Designing a Minibinder for the Guanylate Kinase-Like Domain of Disks Large Homolog 1

A site that mixes acids, bases and tyrosine rings poses a chemical problem: a binder must cover the rings while repaying the charged groups for the water they lose. Here that site lay on the guanylate kinase-like domain of human Disks large homolog 1, and the binder was a helical protein of 63 residues.

Target sequence: TRPVIILGPMKDRINDDLISEFPDKFGSCVPHTTRPKRDYEVDGRDYHFVTSREQMEKDIQEHKFIEAGQYNNHLYGTSVQSVREVAEKGKHCILDVSGNAIKRLQIAQLYPISIFIKPKSMENIMEMNKRLTEEQARKTFERAMKLEQEFTEHFTAIVQGDTLEDIYNQVKQIIE

Starting binder: SLYQELVDFVKRKGPPMIAFLEYFSKEEKKEILKEQGIEVKSDSEVDNKFFNLMFEIYDKLNQ

All structures and outcomes were computed rather than measured, each effect resting on an assessment of a predicted interface. Each candidate was made from the reference, the best design up to that point, and compared with it. Residues belong to the binder unless marked as the target's.

1. The first candidate combined Glu5 to Gln, Pro15 to Trp, Pro16 to Leu and Phe55 to Tyr. Glu5 had paired with target Arg131, the loop prolines had met target Asp46 and Tyr47, and Phe55 had rested on target Arg35 and Arg38. Predicted binding dropped sharply, and no reliable pose emerged. Losing the prolines may have loosened the loop, but no swap was tested alone.

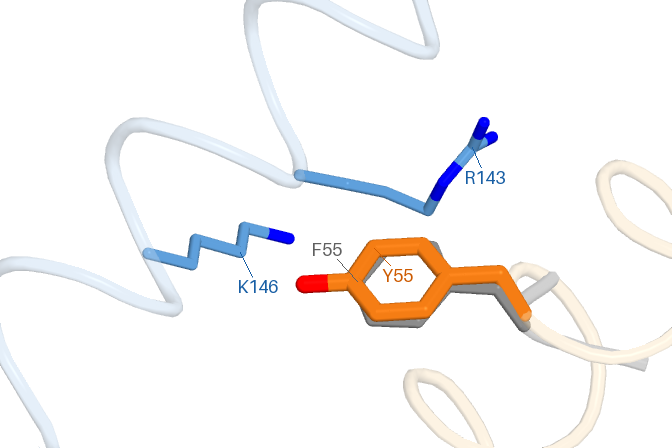
Phe55 to Tyr near target Arg143 and Lys146, with the old binder laid onto the new pose (old side chain gray, new orange, target residues blue). Throughout, dashed lines are the polar contacts of just the one model drawn; the text counts only contacts that most of the models share.

2. Next came Phe9 to Leu, Ile18 to Pro and Ala19 to Gly. Phe9 had grazed target Asp12; in helix 2, Ile18 had covered target Ala68, Gly69, Tyr71 and Tyr76, and Ala19 had touched target Asp96. Against the reference, predicted binding was probably weaker. Pro18 kept only the tyrosines, and Gly19 scarcely reached the target. Both proline and glycine tend to destabilize helices, which may have contributed.

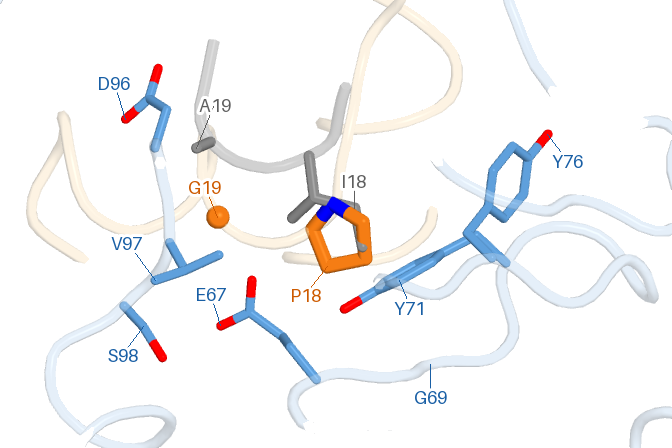
Ile18 to Pro and Ala19 to Gly, with target Tyr71, Tyr76 and Asp96.

3. Lys13 to Ile replaced a helix 1 residue that had formed salt bridges with target Asp12, Asp16 and Asp96. This variant was predicted to be a far weaker binder than the reference. It could not be placed with confidence, plausibly because a hydrocarbon cannot compensate clustered negative charges.

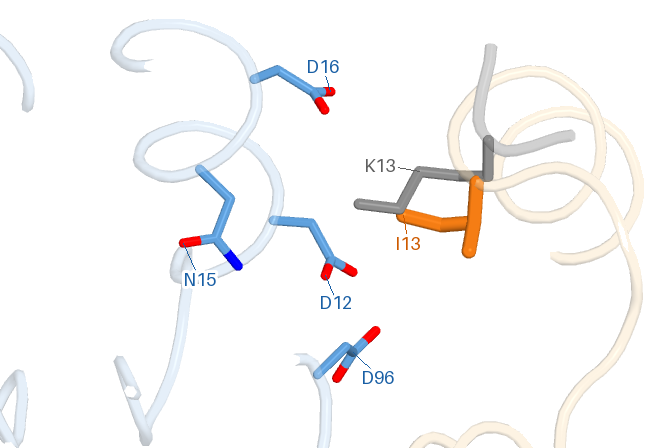
Lys13 to Ile among target Asp12, Asp16 and Asp96.

4. This candidate carried Lys13 to His, Ala19 to Asn, Asn48 to Asp and Phe55 to Glu. The old residues had met, respectively, the target's aspartate cluster, Asp96, Asn72, and Arg35 with Arg38. Weaker binding was computed. Asn19 hydrogen-bonded to target Asp96 and Glu55 paired with the arginines, but His13 offered only a hydrogen bond to target Asp16, and Asp48 lost its bonds to target Asn72. The losses may have masked useful swaps.

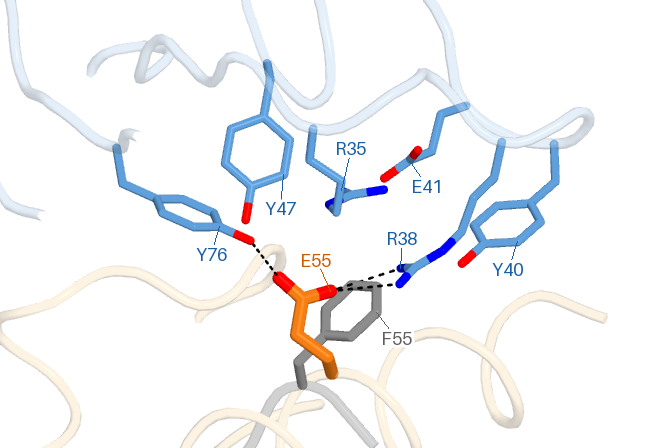
Phe55 to Glu beside target Arg35, Arg38 and Tyr76.

5. Tyr58 to Phe altered a helix 4 residue that had leaned on target Tyr40 and hydrogen-bonded to target Asp46. The predicted verdict was greatly reduced binding, with no trustworthy pose. The hydroxyl apparently mattered, although its contacts alone did not explain so large an effect.

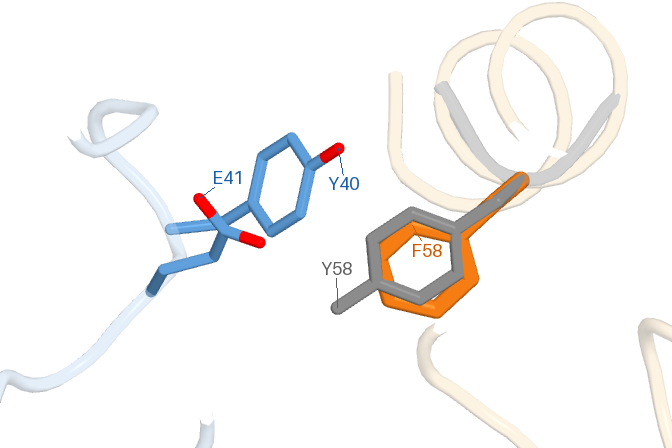
Tyr58 to Phe near target Tyr40 and Glu41, with the old binder overlaid on the new pose.

6. The binder was changed by Glu5 to Gln, Ala19 to Ser and Asn52 to Gln, at positions that had contacted target Arg131, Asp96 and Asn72, respectively. Enhanced binding followed in the prediction, and this became the reference. Ser19 added a hydrogen bond to the backbone of target Asp96, and Gln52 lay against target Asn72. Gln5 had no lasting partner, and Tyr58 released target Asp46, so that bond was dispensable. Serine's compact hydroxyl plausibly helped, though credit belonged to the set.

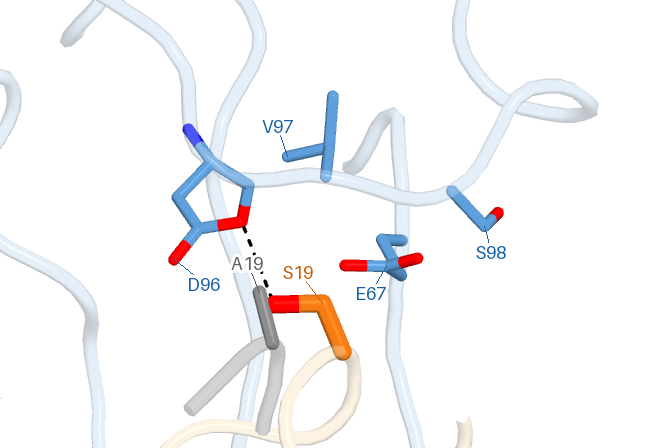
Ala19 to Ser beside target Asp96, Val97 and Ser98.

7. Gln5 to Asn, Pro15 to His and Ser19 to Arg came together. Gln5 had been free, Pro15 had sat against target Asp46 and Tyr47, and Ser19 had bonded to target Asp96. Modelled binding fell steeply, leaving the pose uncertain. Arginine may have been too bulky at position 19 despite the nearby acid, or the loop may have needed its proline.

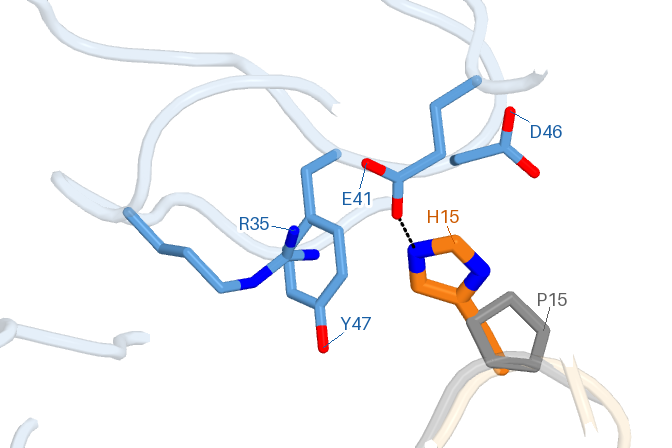
Pro15 to His near target Asp46 and Tyr47, with the old binder overlaid on the new pose.

8. Ile18 to Pro was tried alone, where isoleucine had touched target Glu67, Ala68, Tyr71 and Tyr76. Relative to the reference, predicted binding was far weaker. Pro18 reached only target Tyr76, while Ser19 and Asn48 lost hydrogen bonds. Being shorter and lacking a backbone NH, proline probably underfilled this patch and disturbed helix 2.

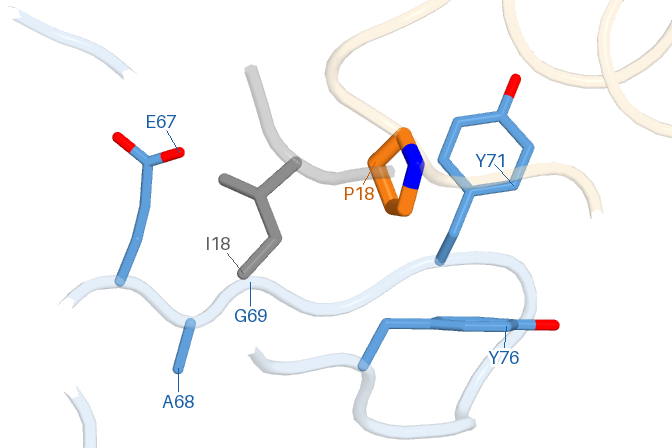
Ile18 to Pro against target Glu67, Ala68, Tyr71 and Tyr76.

9. The swaps were Lys13 to Asn, Ile18 to Trp, Ser19 to Lys and Asn48 to Asp. These positions had engaged the target's aspartates, tyrosine patch, Asp96 backbone and Asn72, respectively. The variant was a much weaker predicted binder, without a dependable pose. Lost charge at 13 and crowding at 18 and 19 were plausible but inseparable causes.

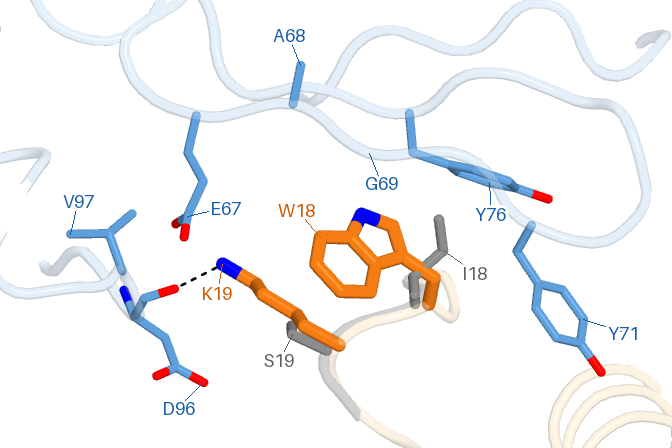
Ile18 to Trp and Ser19 to Lys near target Tyr71, Tyr76 and Asp96, with the old binder overlaid on the new pose.

10. Glu28 to Asn changed a helix 3 residue with no persistent target contact in the reference. The computation gave weaker binding. Asn28 brushed target Gln136, while Lys13 lost its salt bridge to target Asp12 and Asn48 loosened from target Asn72. An acid may suit the nearby target Lys139 and Arg143, but the distant changes had no evident cause.

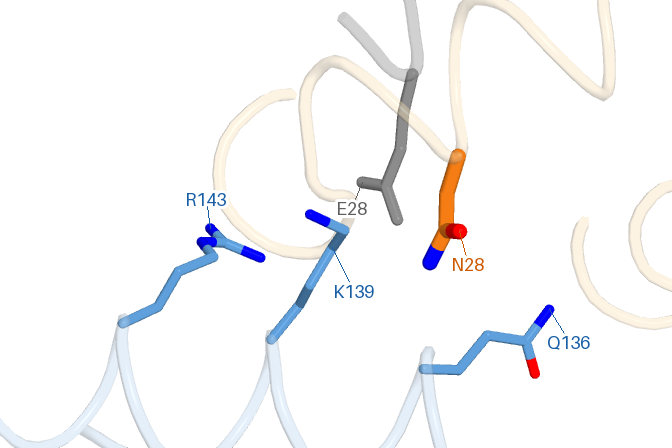
Glu28 to Asn near target Gln136, Lys139 and Arg143.

11. Glu35 to Ser, also in helix 3, replaced another residue without a regular target partner. The verdict was slightly improved predicted binding, and the swap was carried forward. Ser35 likewise stayed clear of the target, so contacts did not explain the gain.

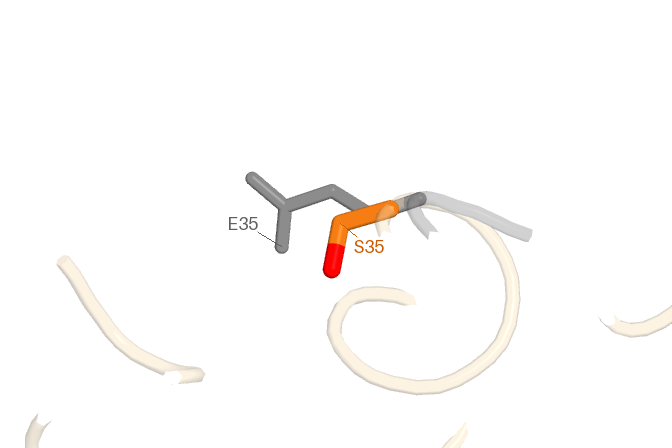
Glu35 to Ser, with no target residue close enough to draw.

12. The binder next received Phe9 to Leu, Met17 to Gln, Phe55 to Glu and the reversion Ser35 to Glu. Phe9 had skimmed target Asp12, Met17 had touched target Pro31, Phe55 had lain on target Arg35 and Arg38, and Ser35 had been unengaged. A large predicted enhancement followed, making this the reference. From helix 4, Glu55 formed salt bridges with those arginines and hydrogen-bonded to target Tyr76. Gln17 kept target Pro31, Leu9 and Glu35 had no firm contacts, and Tyr23 moved its hydrogen bond from target Asp96 to Asp12. Charge pairing at 55, now with Lys13 intact, was the likeliest explanation, though it was not isolated.

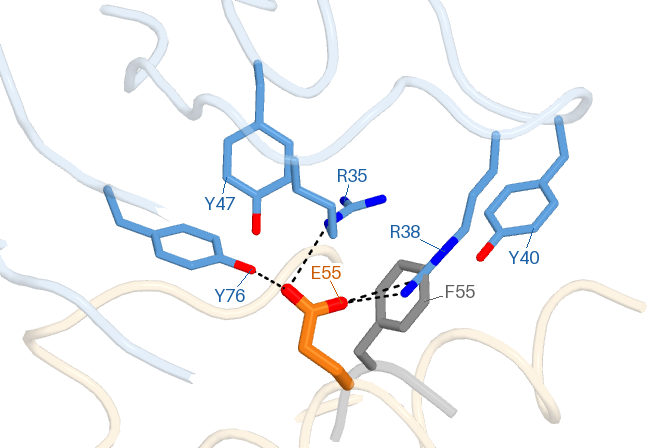
Phe55 to Glu with target Arg35, Arg38 and Tyr76.

13. This candidate joined Ile18 to Phe, Tyr23 to Asp, Phe24 to Asp and Asn48 to His. Ile18 had occupied the target's tyrosine patch, Tyr23 had covered target Lys11 and Asp12, Asn48 had bonded to target Asn72, and Phe24 had lacked a stable contact. Expected binding dropped greatly. The pose shifted and Phe18 left the tyrosines, while Asp23 paired with target Arg143 and Asp24 with target Lys11. New salt bridges apparently could not replace the original fit.

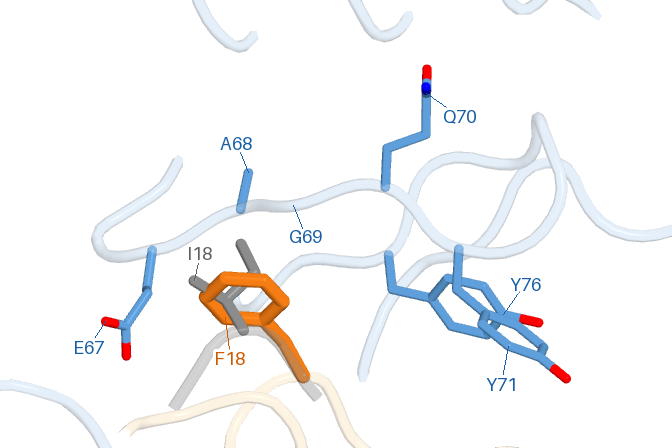
Ile18 to Phe near target Glu67, Ala68, Gly69, Tyr71 and Tyr76.

14. Pro15 to Ile changed the loop residue lying on target Asp46 and Tyr47. Compared with the reference, modelled binding was weaker. Ile15 kept those contacts, but Gln17 slipped off target Pro31, suggesting that proline's ring also shaped the loop.

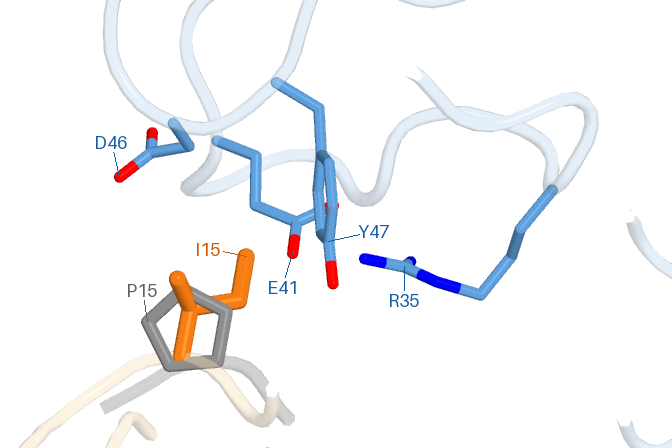
Pro15 to Ile beside target Asp46 and Tyr47.

15. Ile18 to Arg was combined with Glu22 to Tyr, Glu31 to Val and Phe51 to Tyr. Ile18 and Phe51 had shared target Tyr71 and Tyr76, Glu22 had just reached target Ser98 and Arg143, and Glu31 had stood apart. This was predicted to be a far weaker binder, with no convincing placement. Added polarity against the target's rings may have been responsible, though no single swap could be blamed.

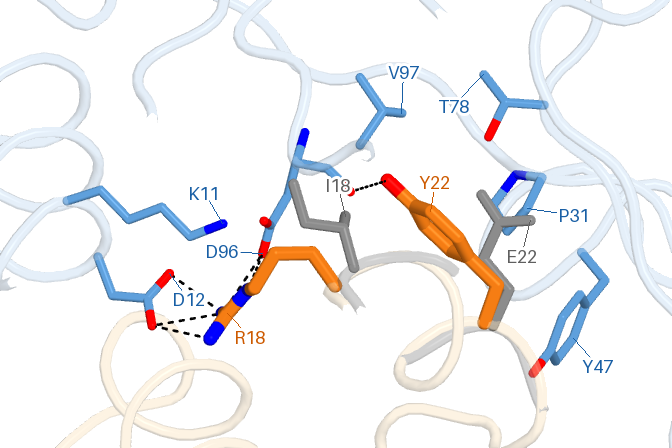
Ile18 to Arg and Glu22 to Tyr near target Lys11, Tyr47 and Asp96, with the old binder overlaid on the new pose.

16. Glu55 to Asp shortened the acid that had paired with target Arg35 and Arg38 and hydrogen-bonded to target Tyr76. Slightly tighter binding was computed, and the swap was kept. Asp55 retained the salt bridges without the tyrosine bond, and Tyr58 gained a hydrogen bond to target Glu41. The shorter side chain may have sacrificed less freedom on binding.

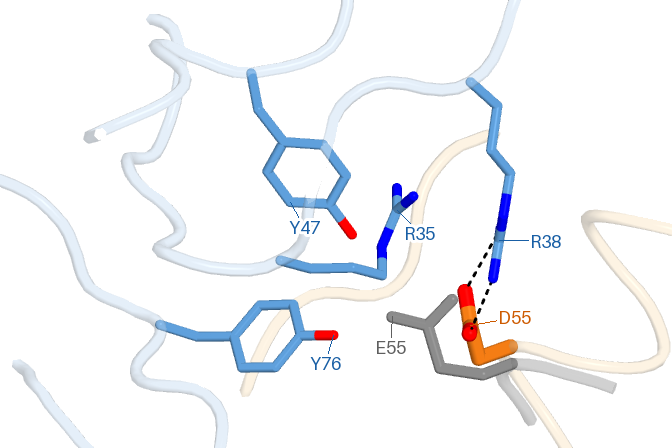
Glu55 to Asp facing target Arg35, Arg38 and Tyr76.

17. Here the swaps were Ile18 to Arg, Glu22 to Asn, Tyr58 to Leu and Asn62 to Lys. Ile18 had filled the target's tyrosine patch, Glu22 had touched target Ser98, and Tyr58 and Asn62 had rested on target Tyr40. The predicted verdict was much reduced binding. In a shifted pose, Arg18 paired with target Glu67 but left target Tyr76, and Leu58 made only glancing contact. Lost packing probably outweighed the new salt bridge.

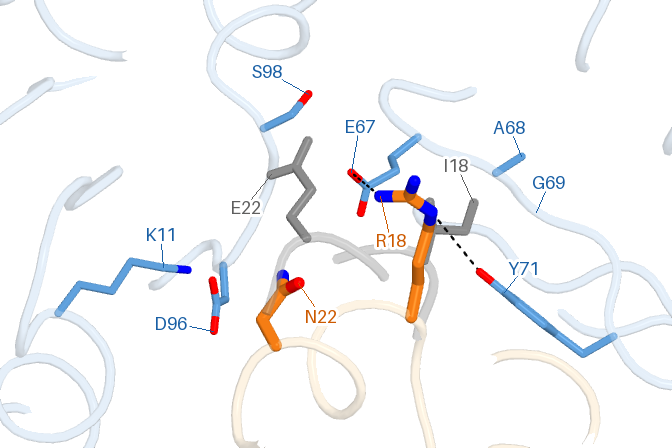
Ile18 to Arg and Glu22 to Asn near target Glu67, Tyr71 and Asp96.

The best design was candidate 16, with a confidently modelled interface and far stronger predicted binding than the start. It carried Glu5 to Gln, Phe9 to Leu, Met17 to Gln, Ala19 to Ser, Asn52 to Gln and Phe55 to Asp.

Final binder: SLYQQLVDLVKRKGPPQISFLEYFSKEEKKEILKEQGIEVKSDSEVDNKFFQLMDEIYDKLNQ

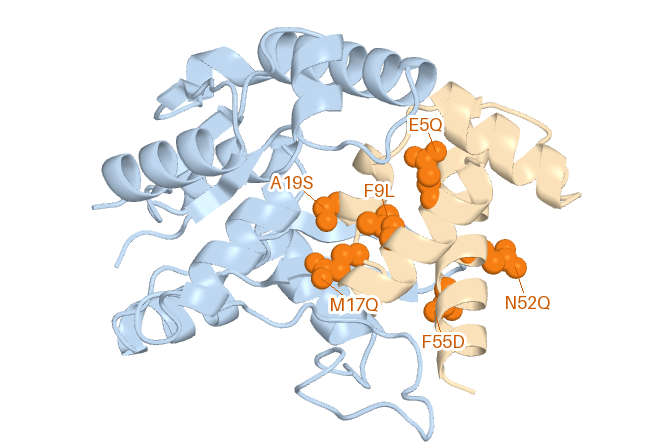
The final complex, with the target pale blue, the binder pale orange and side chains that differ from the start as orange spheres.

The predictions favored matching each charged patch of this target: lysine at 13 for target Asp12 and Asp96, and an acid at 55, with aspartate slightly ahead, for target Arg35 and Arg38. They favored hydrophobic Ile18, alongside Phe51, on target Tyr71 and Tyr76. Single swaps also supported keeping the rigid Pro15, the hydroxyl-bearing Tyr58 and the acidic Glu28. A small hydrogen-bonding serine at 19, facing target Asp96, and asparagine at 48, facing target Asn72, had support only from combined swaps. The predictions argued against removing the charge at 13, putting proline, arginine or a large ring at 18, placing long basic residues at 19, and gaining salt bridges at the cost of established packing.